# Tuning a minibinder against a Pseudomonas receiver domain

The starting design is a 74-residue helical minibinder, set against a response regulator receiver domain-containing protein from Pseudomonas. All structures here are models, so every effect on binding is a prediction rather than a measurement.

Target sequence: MRRSTDTSDAPGTAVVVFESAMLQRIREAMRGLGLRVEAFADVHRGMEYVQHPQSSISVVVACATLPGVMNGVDLTTTLSHAYPTLPFVLVDHYEGLVENNVMCVDKPWTLEQVEEHVLAMIAKLPLGKRPAVEPTN

Starting binder: MSEELERIIERMLRLLKSDPRLKRQFVEILERPRSRRRLERNIEDFLEQVQEDYPQFRPIYEEFMELMERERRQ

The predicted pose of the binder on its target:
């Protein structure tokens, strides 16, 4: 994840993995933080993107309760171990992951809480990966 | 804040008396400085999730959503 130039002003990418009904709201929220967004309704496709990204990923935001063989907890557990410097926000999950690069947001959650956790996680990134414009909402 | 929204908030606080953890979370939503639109979005997020687990909140959620729809038409 350190392939960005030192002076890049390009926004980092948020990878969001949420059920289809929520994707538009989450996408708009992340764009409001100044991030590019790659959005997936499918855990497998989200994991594939994180493993072979088209651009620098600043944060992964995943809903824990996605349906299917793998859910967002499985995605986050697998990828957070594989990429210890990549920040994760796991939404709709009671605490239970013991990883320095994962923050959990328990139910009932608000979009504002998700935004705040994302900002906290990306504030720790090298300068070239931070969003260019912070939210003022 | 409209009188209708204030009444909805008061009913929420009454219903939440039996669950101090949820009440605390709702009070935090109310006390944070933010725009009216942001406050309304946070209340919507909270109610949508709470009414799934607590059916007694279903009528107040429906009333809130009707209020939000009327405000969009204005």
């Amino acid at each position: 994840m350190r392939r960005s130039t030192d002076t890049s002003d390009a926004p980092g990418t948020a990878v969001v993995v949420f059920e289809s009904a929520m994707l538009q709201r989450i996408r708009e929220a992340m764009r409001g933080l100044g991030l590019r967004v790659e959005a997936f309704a499918d855990v497998h496709r989200g994991m594939e993107y994180v493993q072979h990204p088209q651009s620098s990923i600043s944060v992964v935001v995943a809903c824990a309760t996605l349906p299917g063989v793998m859910n967002g907890v499985d995605l986050t557990t697998t990828l957070s171990h594989a990429y210890p410097t990549l920040p994760f926000v796991l939404v709709d999950h009671y605490e239970g992951l013991v990883e320095n690069n994962v923050m959990c947001v328990d139910k009932p959650w608000t979009l504002e809480q998700v935004e705040e956790h994302v900002l906290a996680m990306i504030a720790k990134l090298p300068l070239g990966k931070r969003p260019a414009v912070e939210p003022t909402n | 804040m409209s009188e209708e929204l204030e009444r909805i908030i008061e009913r929420m606080l009454r219903l939440l008396k039996s669950d101090p953890r949820l009440k605390r979370q709702f009070v935090e939503i109310l006390e944070r400085p933010r725009s009216r639109r942001r406050l309304e979005r946070n209340i919507e997020d909270f109610l949508e999730q709470v009414q799934e687990d607590y059916p007694q909140f279903r009528p107040i959620y429906e009333e809130f959503m009707e209020l939000m729809e009327r405000e969009r038409r204005q």

The binder lays its second and third helices over a target loop running from Lys107 to Thr110. Binder residues Leu22, Gln25, Phe46 and Val50 gather around the target's Pro108, Ile29 and Asn42 rest on its Thr110, and Gln49 hydrogen-bonds to its Trp109.

Charged pairs surround this patch. The binder's Arg32, Arg34 and Arg38 meet the target's Glu116, Glu112 and Glu115, respectively. The binder's Asp45 pairs with the target's Arg25, which also lies near the binder's Arg41, while the binder's Glu52 and Asp53 pair with the target's Lys107.

Each round mutates the binder and compares the result with the reference, meaning the best design so far.

## Round 1: R38D

For R38D, predicted binding to the target is much lower. In the reference, Arg38 on helix 3 lies against the target's Glu112 and forms a salt bridge with Glu115. Aspartate would put a short, negative side chain in front of those acids, probably turning attraction into repulsion. The variant has no reliable docked position, and the starting design remains the reference.

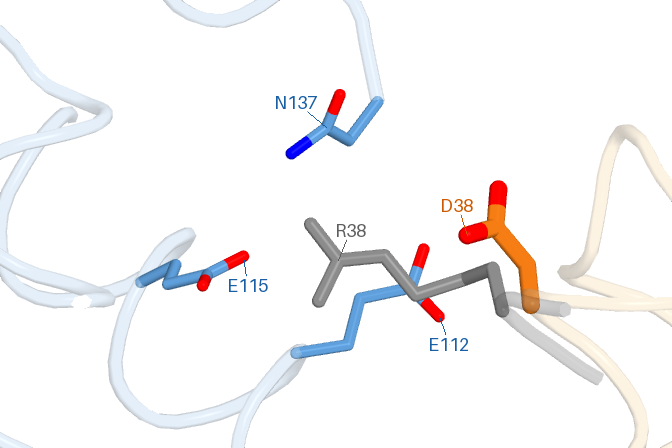
R38D overlaid on the earlier design's pose near target Glu112 and Glu115, with the old side chain gray, the new one orange and target residues blue. Throughout, dashed lines are the polar contacts of just the one model drawn; the discussion ignores those that don't recur across predictions.

## Round 2: F46I

With F46I in place, the binder is predicted to outperform the reference. Phe46, on helix 3, contacts only the target's Pro108, whereas isoleucine touches both Pro108 and Thr110. The binder's Ile29 loses its own contact with Thr110. A compact, branched side chain seems to fit this stretch of loop better than a flat ring, and F46I is carried forward.

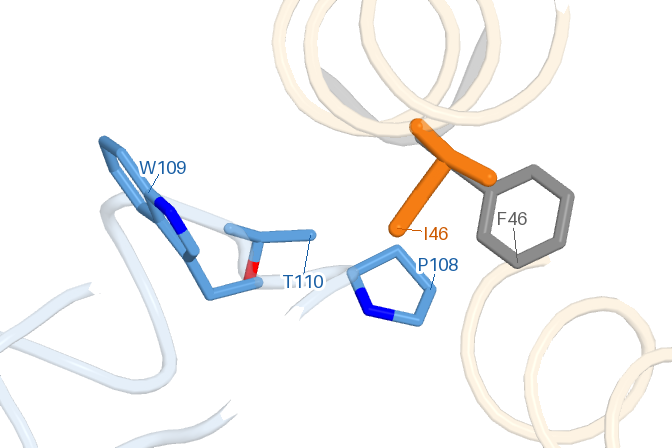
F46I beside target Pro108, Trp109 and Thr110.

## Round 3: E71K

The E71K form of the binder is expected to grip the target far less tightly. Glu71 sits on helix 4 without any lasting target contact, and the lysine variant cannot be placed with confidence. The charge reversal might disturb the binder itself, but the contacts offer no explanation. Glu71 stays.

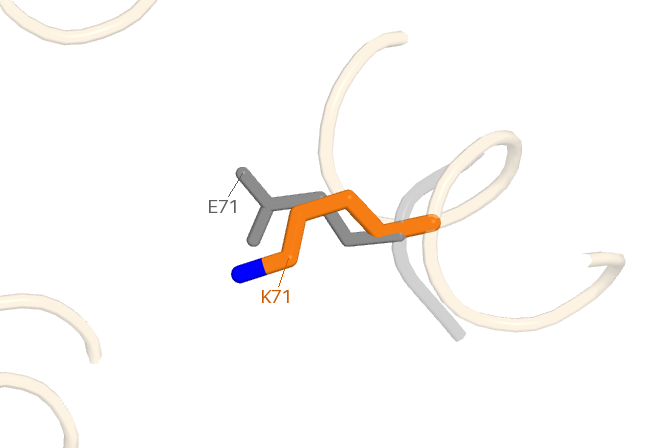
E71K overlaid on the earlier design's pose, with no target residue near enough to show.

## Round 4: R34K

Mutating Arg34 to lysine diminishes predicted binding. From the loop between helices 2 and 3, the arginine leans on the target's Glu112 and forms a salt bridge with it. Lysine keeps the charge but makes no stable contact. The binder's Ile46 also comes away from Pro108 and Thr110, while Ile29 regains Thr110.

Charge alone appears insufficient here, perhaps because arginine's reach and broad guanidinium group matter too. Arg34 is retained.

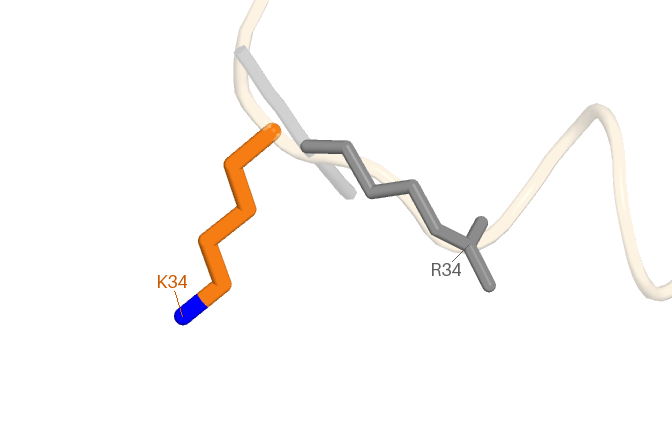
R34K with the old binder overlaid on the new pose and no target residue in range.

## Round 5: E28N + S35T + F57Y

For the E28N + S35T + F57Y variant, we'd expect binding to be far weaker than the reference's. Glu28 on helix 2, Ser35 in the following loop and Phe57 on helix 4 all lack persistent target contacts, yet the variant yields no trustworthy pose. The contacts don't account for this, and no single mutation can be blamed. The set is dropped.

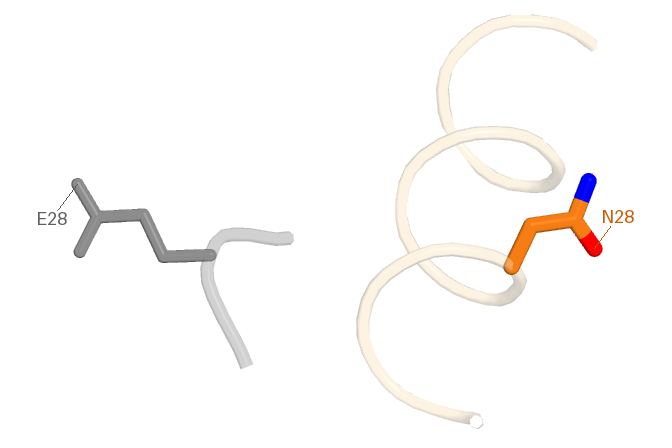
E28N overlaid on the earlier design's pose, with no target residue close by.

## Round 6: I46Y

What I46Y produces in the model is weaker binding. Tyrosine keeps the contact with the target's Pro108 but gives up Thr110, which the binder's Ile29 picks up again. This is the same arrangement seen with phenylalanine, reinforcing the idea that an aromatic ring fits less well here. Ile46 stays.

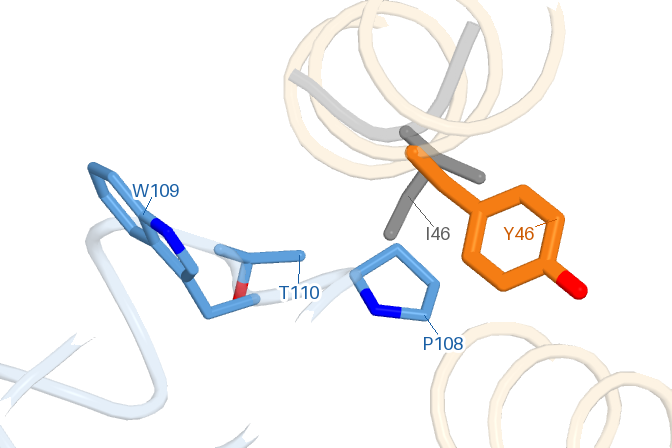
I46Y next to target Pro108, Trp109 and Thr110.

## Round 7: K23E

For K23E, computed binding is higher. Position 23 lies on helix 2, and neither lysine nor glutamate holds a contact with the target. The charge reversal could act through the binder's own stability or through longer-range electrostatics, but the contacts leave the cause open. K23E joins the reference.

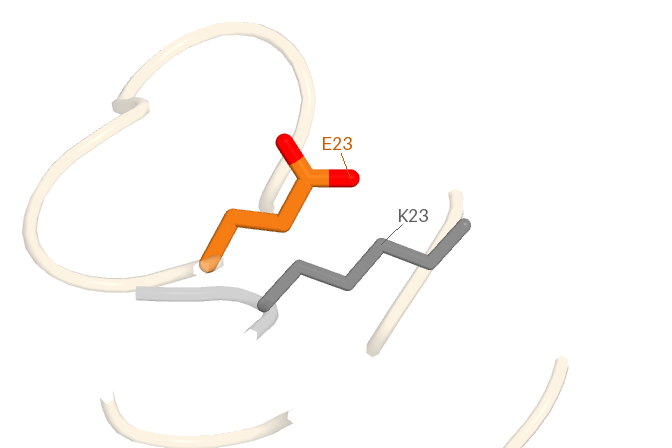
K23E, with no target residue near enough to draw.

## Round 8: R38E + N42S + I46W

With R38E + N42S + I46W in place, the binder is predicted to fall far short of the reference, and its pose is uncertain. All three sites are on helix 3. Glutamate replaces the arginine that pairs with the target's Glu115. Serine shortens Asn42, which rests on Thr110 and hydrogen-bonds to Glu112, and tryptophan brings a bulky ring to Pro108 and Thr110.

The result agrees with the earlier tests of an acid at 38 and rings at 46, though the effects can't be separated. None is kept.

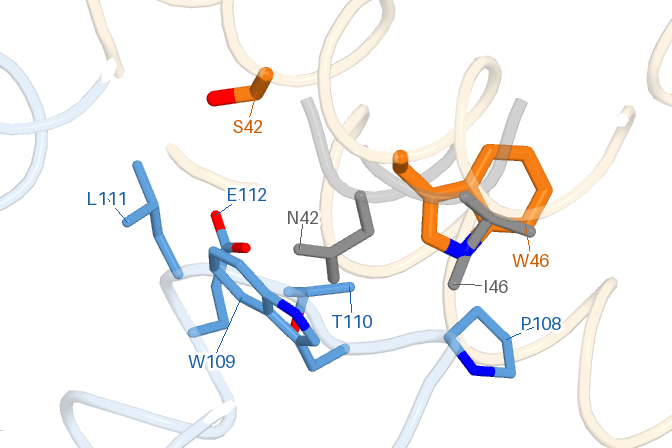
I46W and N42S along the target stretch from Pro108 to Glu112.

## Round 9: R34F + E48Y + D53E

The R34F + E48Y + D53E form should, by prediction, hold the target much less tightly. In the current reference, Arg34 bridges to the target's Glu112 and Glu116, which phenylalanine cannot do. On helix 3, Glu48 only grazes the target's Arg25, and Asp53 pairs with Lys107.

Since D53E preserves the charge, losing Arg34 is a natural suspect. With no dependable pose that remains a guess, and the reference is unchanged.

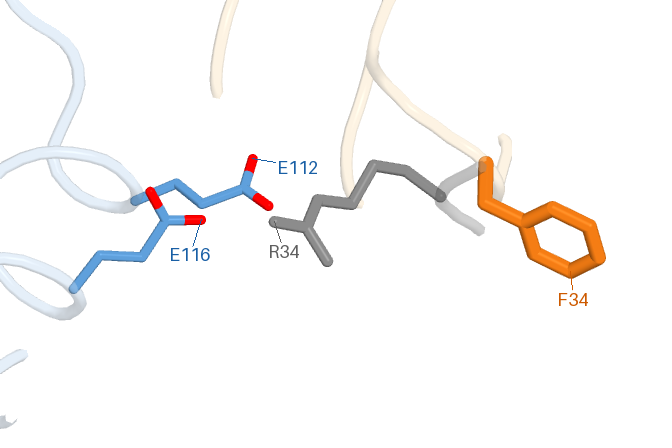
R34F near target Glu112 and Glu116.

## Round 10: R21I + N42F + D53E

Combining R21I + N42F + D53E sharply diminishes predicted binding and leaves the docking unresolved. In the reference, Arg21 on helix 2 hydrogen-bonds to the backbone of the target's Lys107, and Asn42 does so to Glu112. Neither isoleucine nor phenylalanine has a side chain that can make such bonds, and D53E lengthens an acid that pairs with Lys107. Any of these might contribute, and all are discarded.

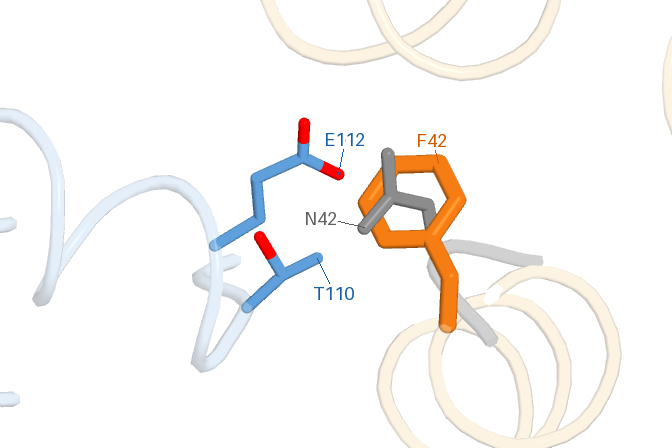
N42F beside target Thr110 and Glu112.

## Round 11: M12A + Q25I + E48S

For the M12A + Q25I + E48S variant, we'd expect stronger binding than the reference's. The binder's Gln25, on helix 2, touches the target's Pro108 and hydrogen-bonds to its backbone. Isoleucine gives up that bond but keeps the packing, and a nonpolar side chain is a plausible match for the proline ring.

Position 12 on helix 1 has no regular target contact either way, and Ser48 loses the glancing contact Glu48 had with the target's Arg25. The gain can't be assigned to one mutation, and all three are carried forward.

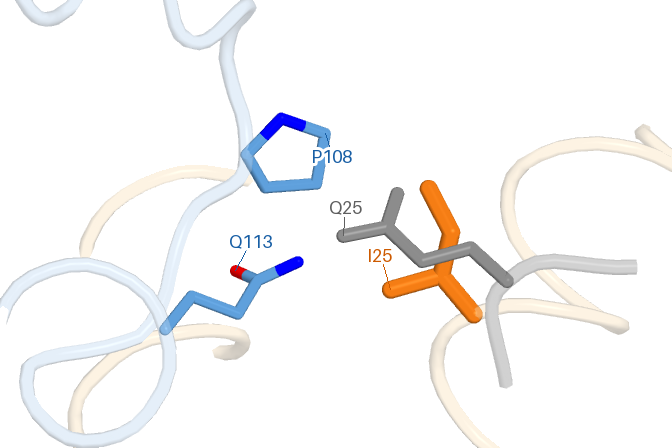
Q25I with target Pro108 and Gln113.

## Round 12: E44A + D45V + Q49L

What E44A + D45V + Q49L produces is far weaker predicted binding, with no convincing pose. Glu44 has no stable target contact, but its helix 3 neighbors are closely engaged. Asp45 pairs with the target's Arg25, rests on Thr110 and hydrogen-bonds to the Leu111 backbone. Gln49 lies along Lys107, Pro108 and Trp109, bonding to both the backbone and side chain of Trp109.

Valine and leucine cannot supply these polar interactions, which may explain the drop. The reference stands.

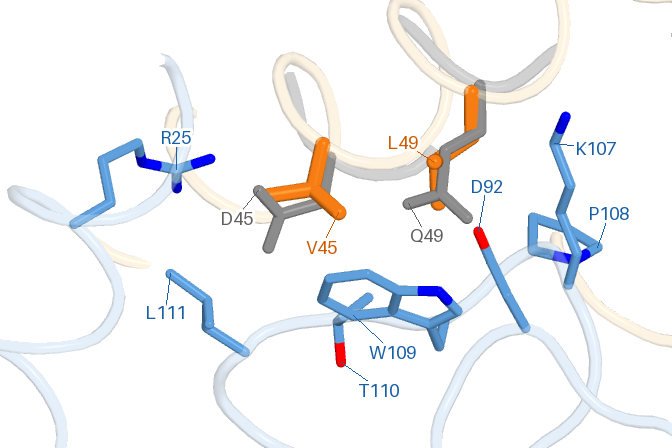
Q49L and D45V overlaid on the earlier design's pose, near target Arg25 and the stretch from Lys107 to Leu111.

## Round 13: D45F

For D45F, predicted binding is about steady. Phenylalanine forfeits the aspartate's salt bridge and backbone hydrogen bond, but spreads across the target's Met22, Arg25, Trp109, Thr110 and Leu111. Nearby binder residues adjust: Glu44 now pairs with the target's Arg25, Arg41 reaches Leu111 and Glu115, and Arg38 stops leaning on Glu112.

Broad packing and new salt bridges appear to offset the losses. Without a clear gain, the reference keeps Asp45.

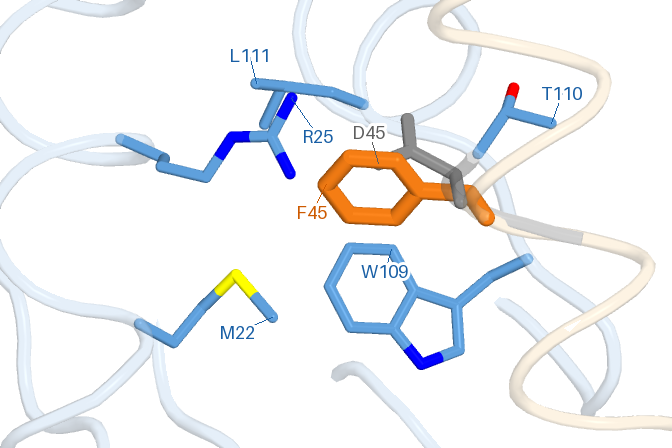
D45F among target Met22, Arg25, Trp109, Thr110 and Leu111.

## Round 14: I25R + E44R + Q49A

With I25R + E44R + Q49A in place, the binder underperforms the reference by a wide predicted margin. The arginine at binder position 25 leaves the target's Pro108 and hydrogen-bonds to Gln113 instead. Arg44 brings a positive charge close to the target's Arg25. Ala49 still touches Lys107 and Pro108 but loses all contact with Trp109.

Reduced packing, repulsion and missing hydrogen bonds could each play a part. The variant is set aside.

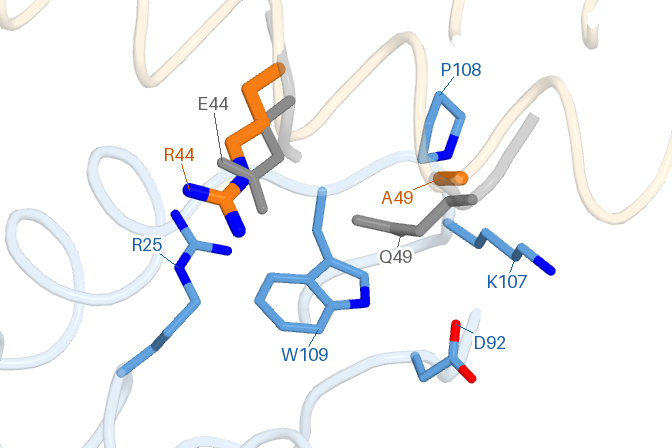
Q49A and E44R near target Arg25, Lys107, Pro108 and Trp109.

## Round 15: D45N

The D45N form is modeled as gripping the target far less tightly. Asparagine keeps the contact with the target's Thr110 and the hydrogen bond to the Leu111 backbone, but loses the salt bridge to Arg25. Elsewhere in the binder, Ile29 regains Thr110, Arg41 reaches Leu111 and Glu115, and Arg38 lifts off Glu112.

Taken with D45F, this suggests that position 45 can give up its charge only if something compensates, such as the ring's wider packing. Asp45 stays.

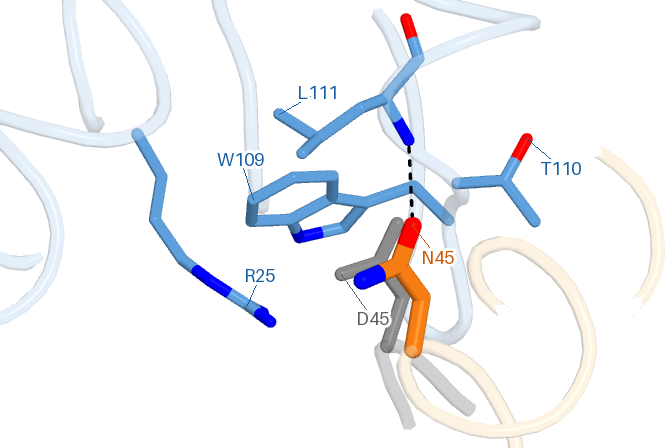
D45N with target Arg25, Trp109, Thr110 and Leu111.

## Round 16: L22Q + R38P + Q49R

Introducing L22Q + R38P + Q49R greatly diminishes computed binding. Gln22, on helix 2, keeps the leucine's contact with the target's Pro108 and adds Lys107. Arg49 still lies along the target loop, but without the hydrogen bonds to Trp109. Pro38 loses Glu112 and Glu115 and may distort helix 3.

The binder's Arg34 also lets go of Glu112 and Glu116. New contacts from its Ile29 to Thr110, its Arg36 backbone to Glu112 and its Arg37 to Leu111 apparently don't make up the difference. None of the mutations is adopted.

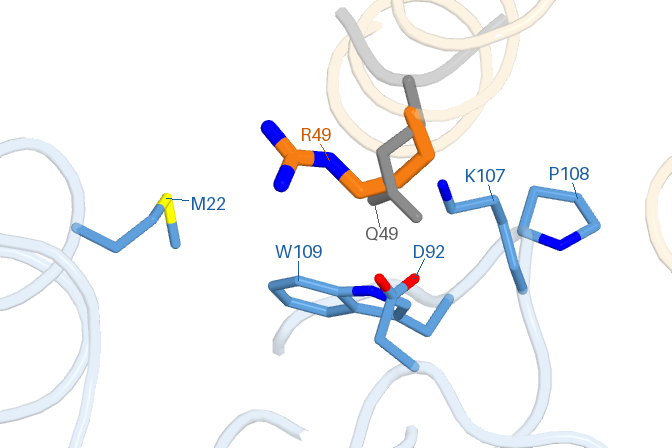
Q49R near target Lys107, Pro108 and Trp109.

## Round 17: I46P

For the I46P variant, we'd expect binding to be much weaker than the reference's, and no pose is well supported. Proline lacks the backbone NH a helix needs, so it probably disrupts helix 3 just where Ile46 meets the target's Pro108 and Thr110. Isoleucine is retained.

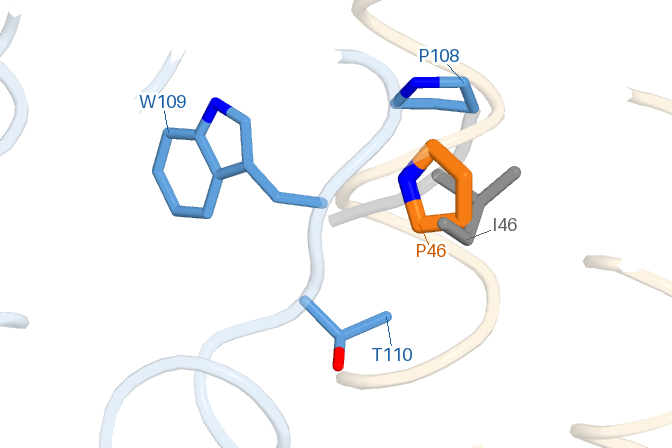
I46P beside target Pro108, Trp109 and Thr110.

## Round 18: R34K + I46F + Y54Q

What R34K + I46F + Y54Q produces, by prediction, is much weaker binding. Lys34 only brushes the target's Glu112, without the salt bridges to it and Glu116. Phe46 again touches Pro108 but not Thr110. Position 54, in the loop after helix 3, has no sustained target contact before or after.

The binder's Arg21 gains a salt bridge to Asp106, Ile29 meets Thr110 and Val50 meets Pro108, while Arg38 slips off Glu112. Lys34 and Phe46 have each fared worse in single comparisons, so both probably contribute. The reference holds.

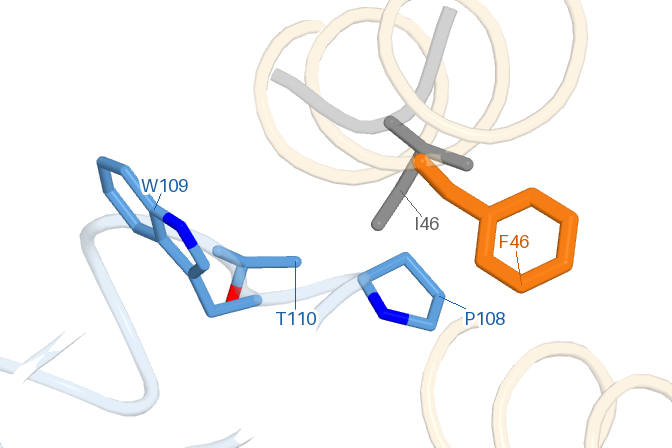
I46F against target Pro108, Trp109 and Thr110.

## Round 19: R14E + R41E + F57Y

For R14E + R41E + F57Y, predicted binding is higher. Arg41 on helix 3 sits at the fringe of the target's Arg25, so glutamate may relieve some repulsion, although it forms no lasting contact of its own. Positions 14 on helix 1 and 57 on helix 4 don't engage the target in either form.

F57Y also appeared in round 5, so it is evidently compatible with a gain, but its own effect is unknown. All three mutations are kept.

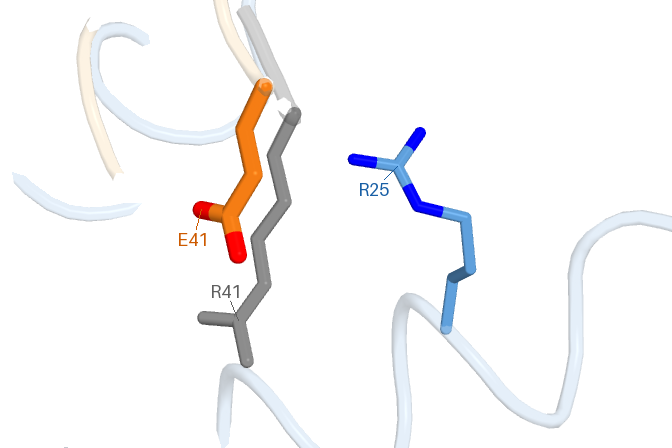
R41E near target Arg25.

## The resulting design

The round 19 variant is the best overall, with a confidently modeled interface and far stronger predicted binding than the start. It carries M12A + R14E + K23E + Q25I + R41E + F46I + E48S + F57Y. Of these, only Ile25 and Ile46 steadily touch the target.

Final binder: MSEELERIIERALELLKSDPRLERIFVEILERPRSRRRLEENIEDILSQVQEDYPQYRPIYEEFMELMERERRQ

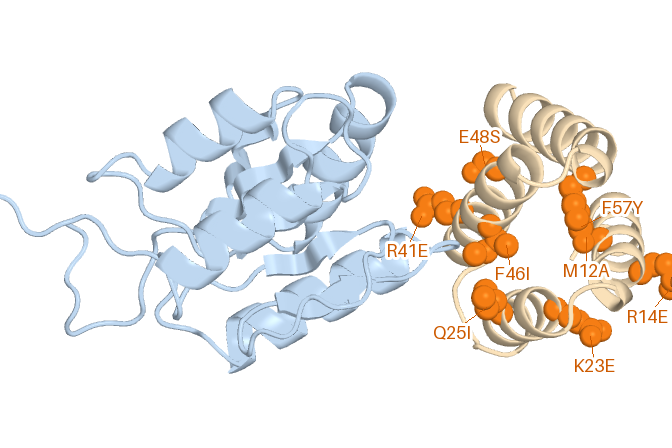
The final complex, with the target pale blue, the binder pale orange and side chains that differ from the start as orange spheres.

## What this target wants

The predictions favor compact, nonpolar side chains around the target's Pro108, supplied by the binder's Leu22, Ile25 and Ile46. The evidence is clearest at 46, where isoleucine also reaches Thr110 and beats both phenylalanine and tyrosine.

Around that patch, the models favor keeping the binder's hydrogen bonds: Gln49 to Trp109, Asn42 to Glu112 and Arg21 to the Lys107 backbone. These positions were mutated only in combinations, so their individual importance is less certain.

They also favor matched charges. Binder arginines at 32, 34 and 38 face the target's Glu112, Glu115 and Glu116, and binder acids at 52 and 53 face Lys107, although 32 and 52 were never varied. Position 45 suits aspartate, which pairs with the target's Arg25, or about equally a broadly packed phenylalanine.

The predictions argue against an acid at 38, lysine at 34, asparagine at 45, and aromatic rings or proline at 46. More tentatively, they discourage positive charge near the target's Arg25. Positions away from the interface deserve care too, since K23E and E71K move predicted binding in opposite directions from sites with no steady target contact.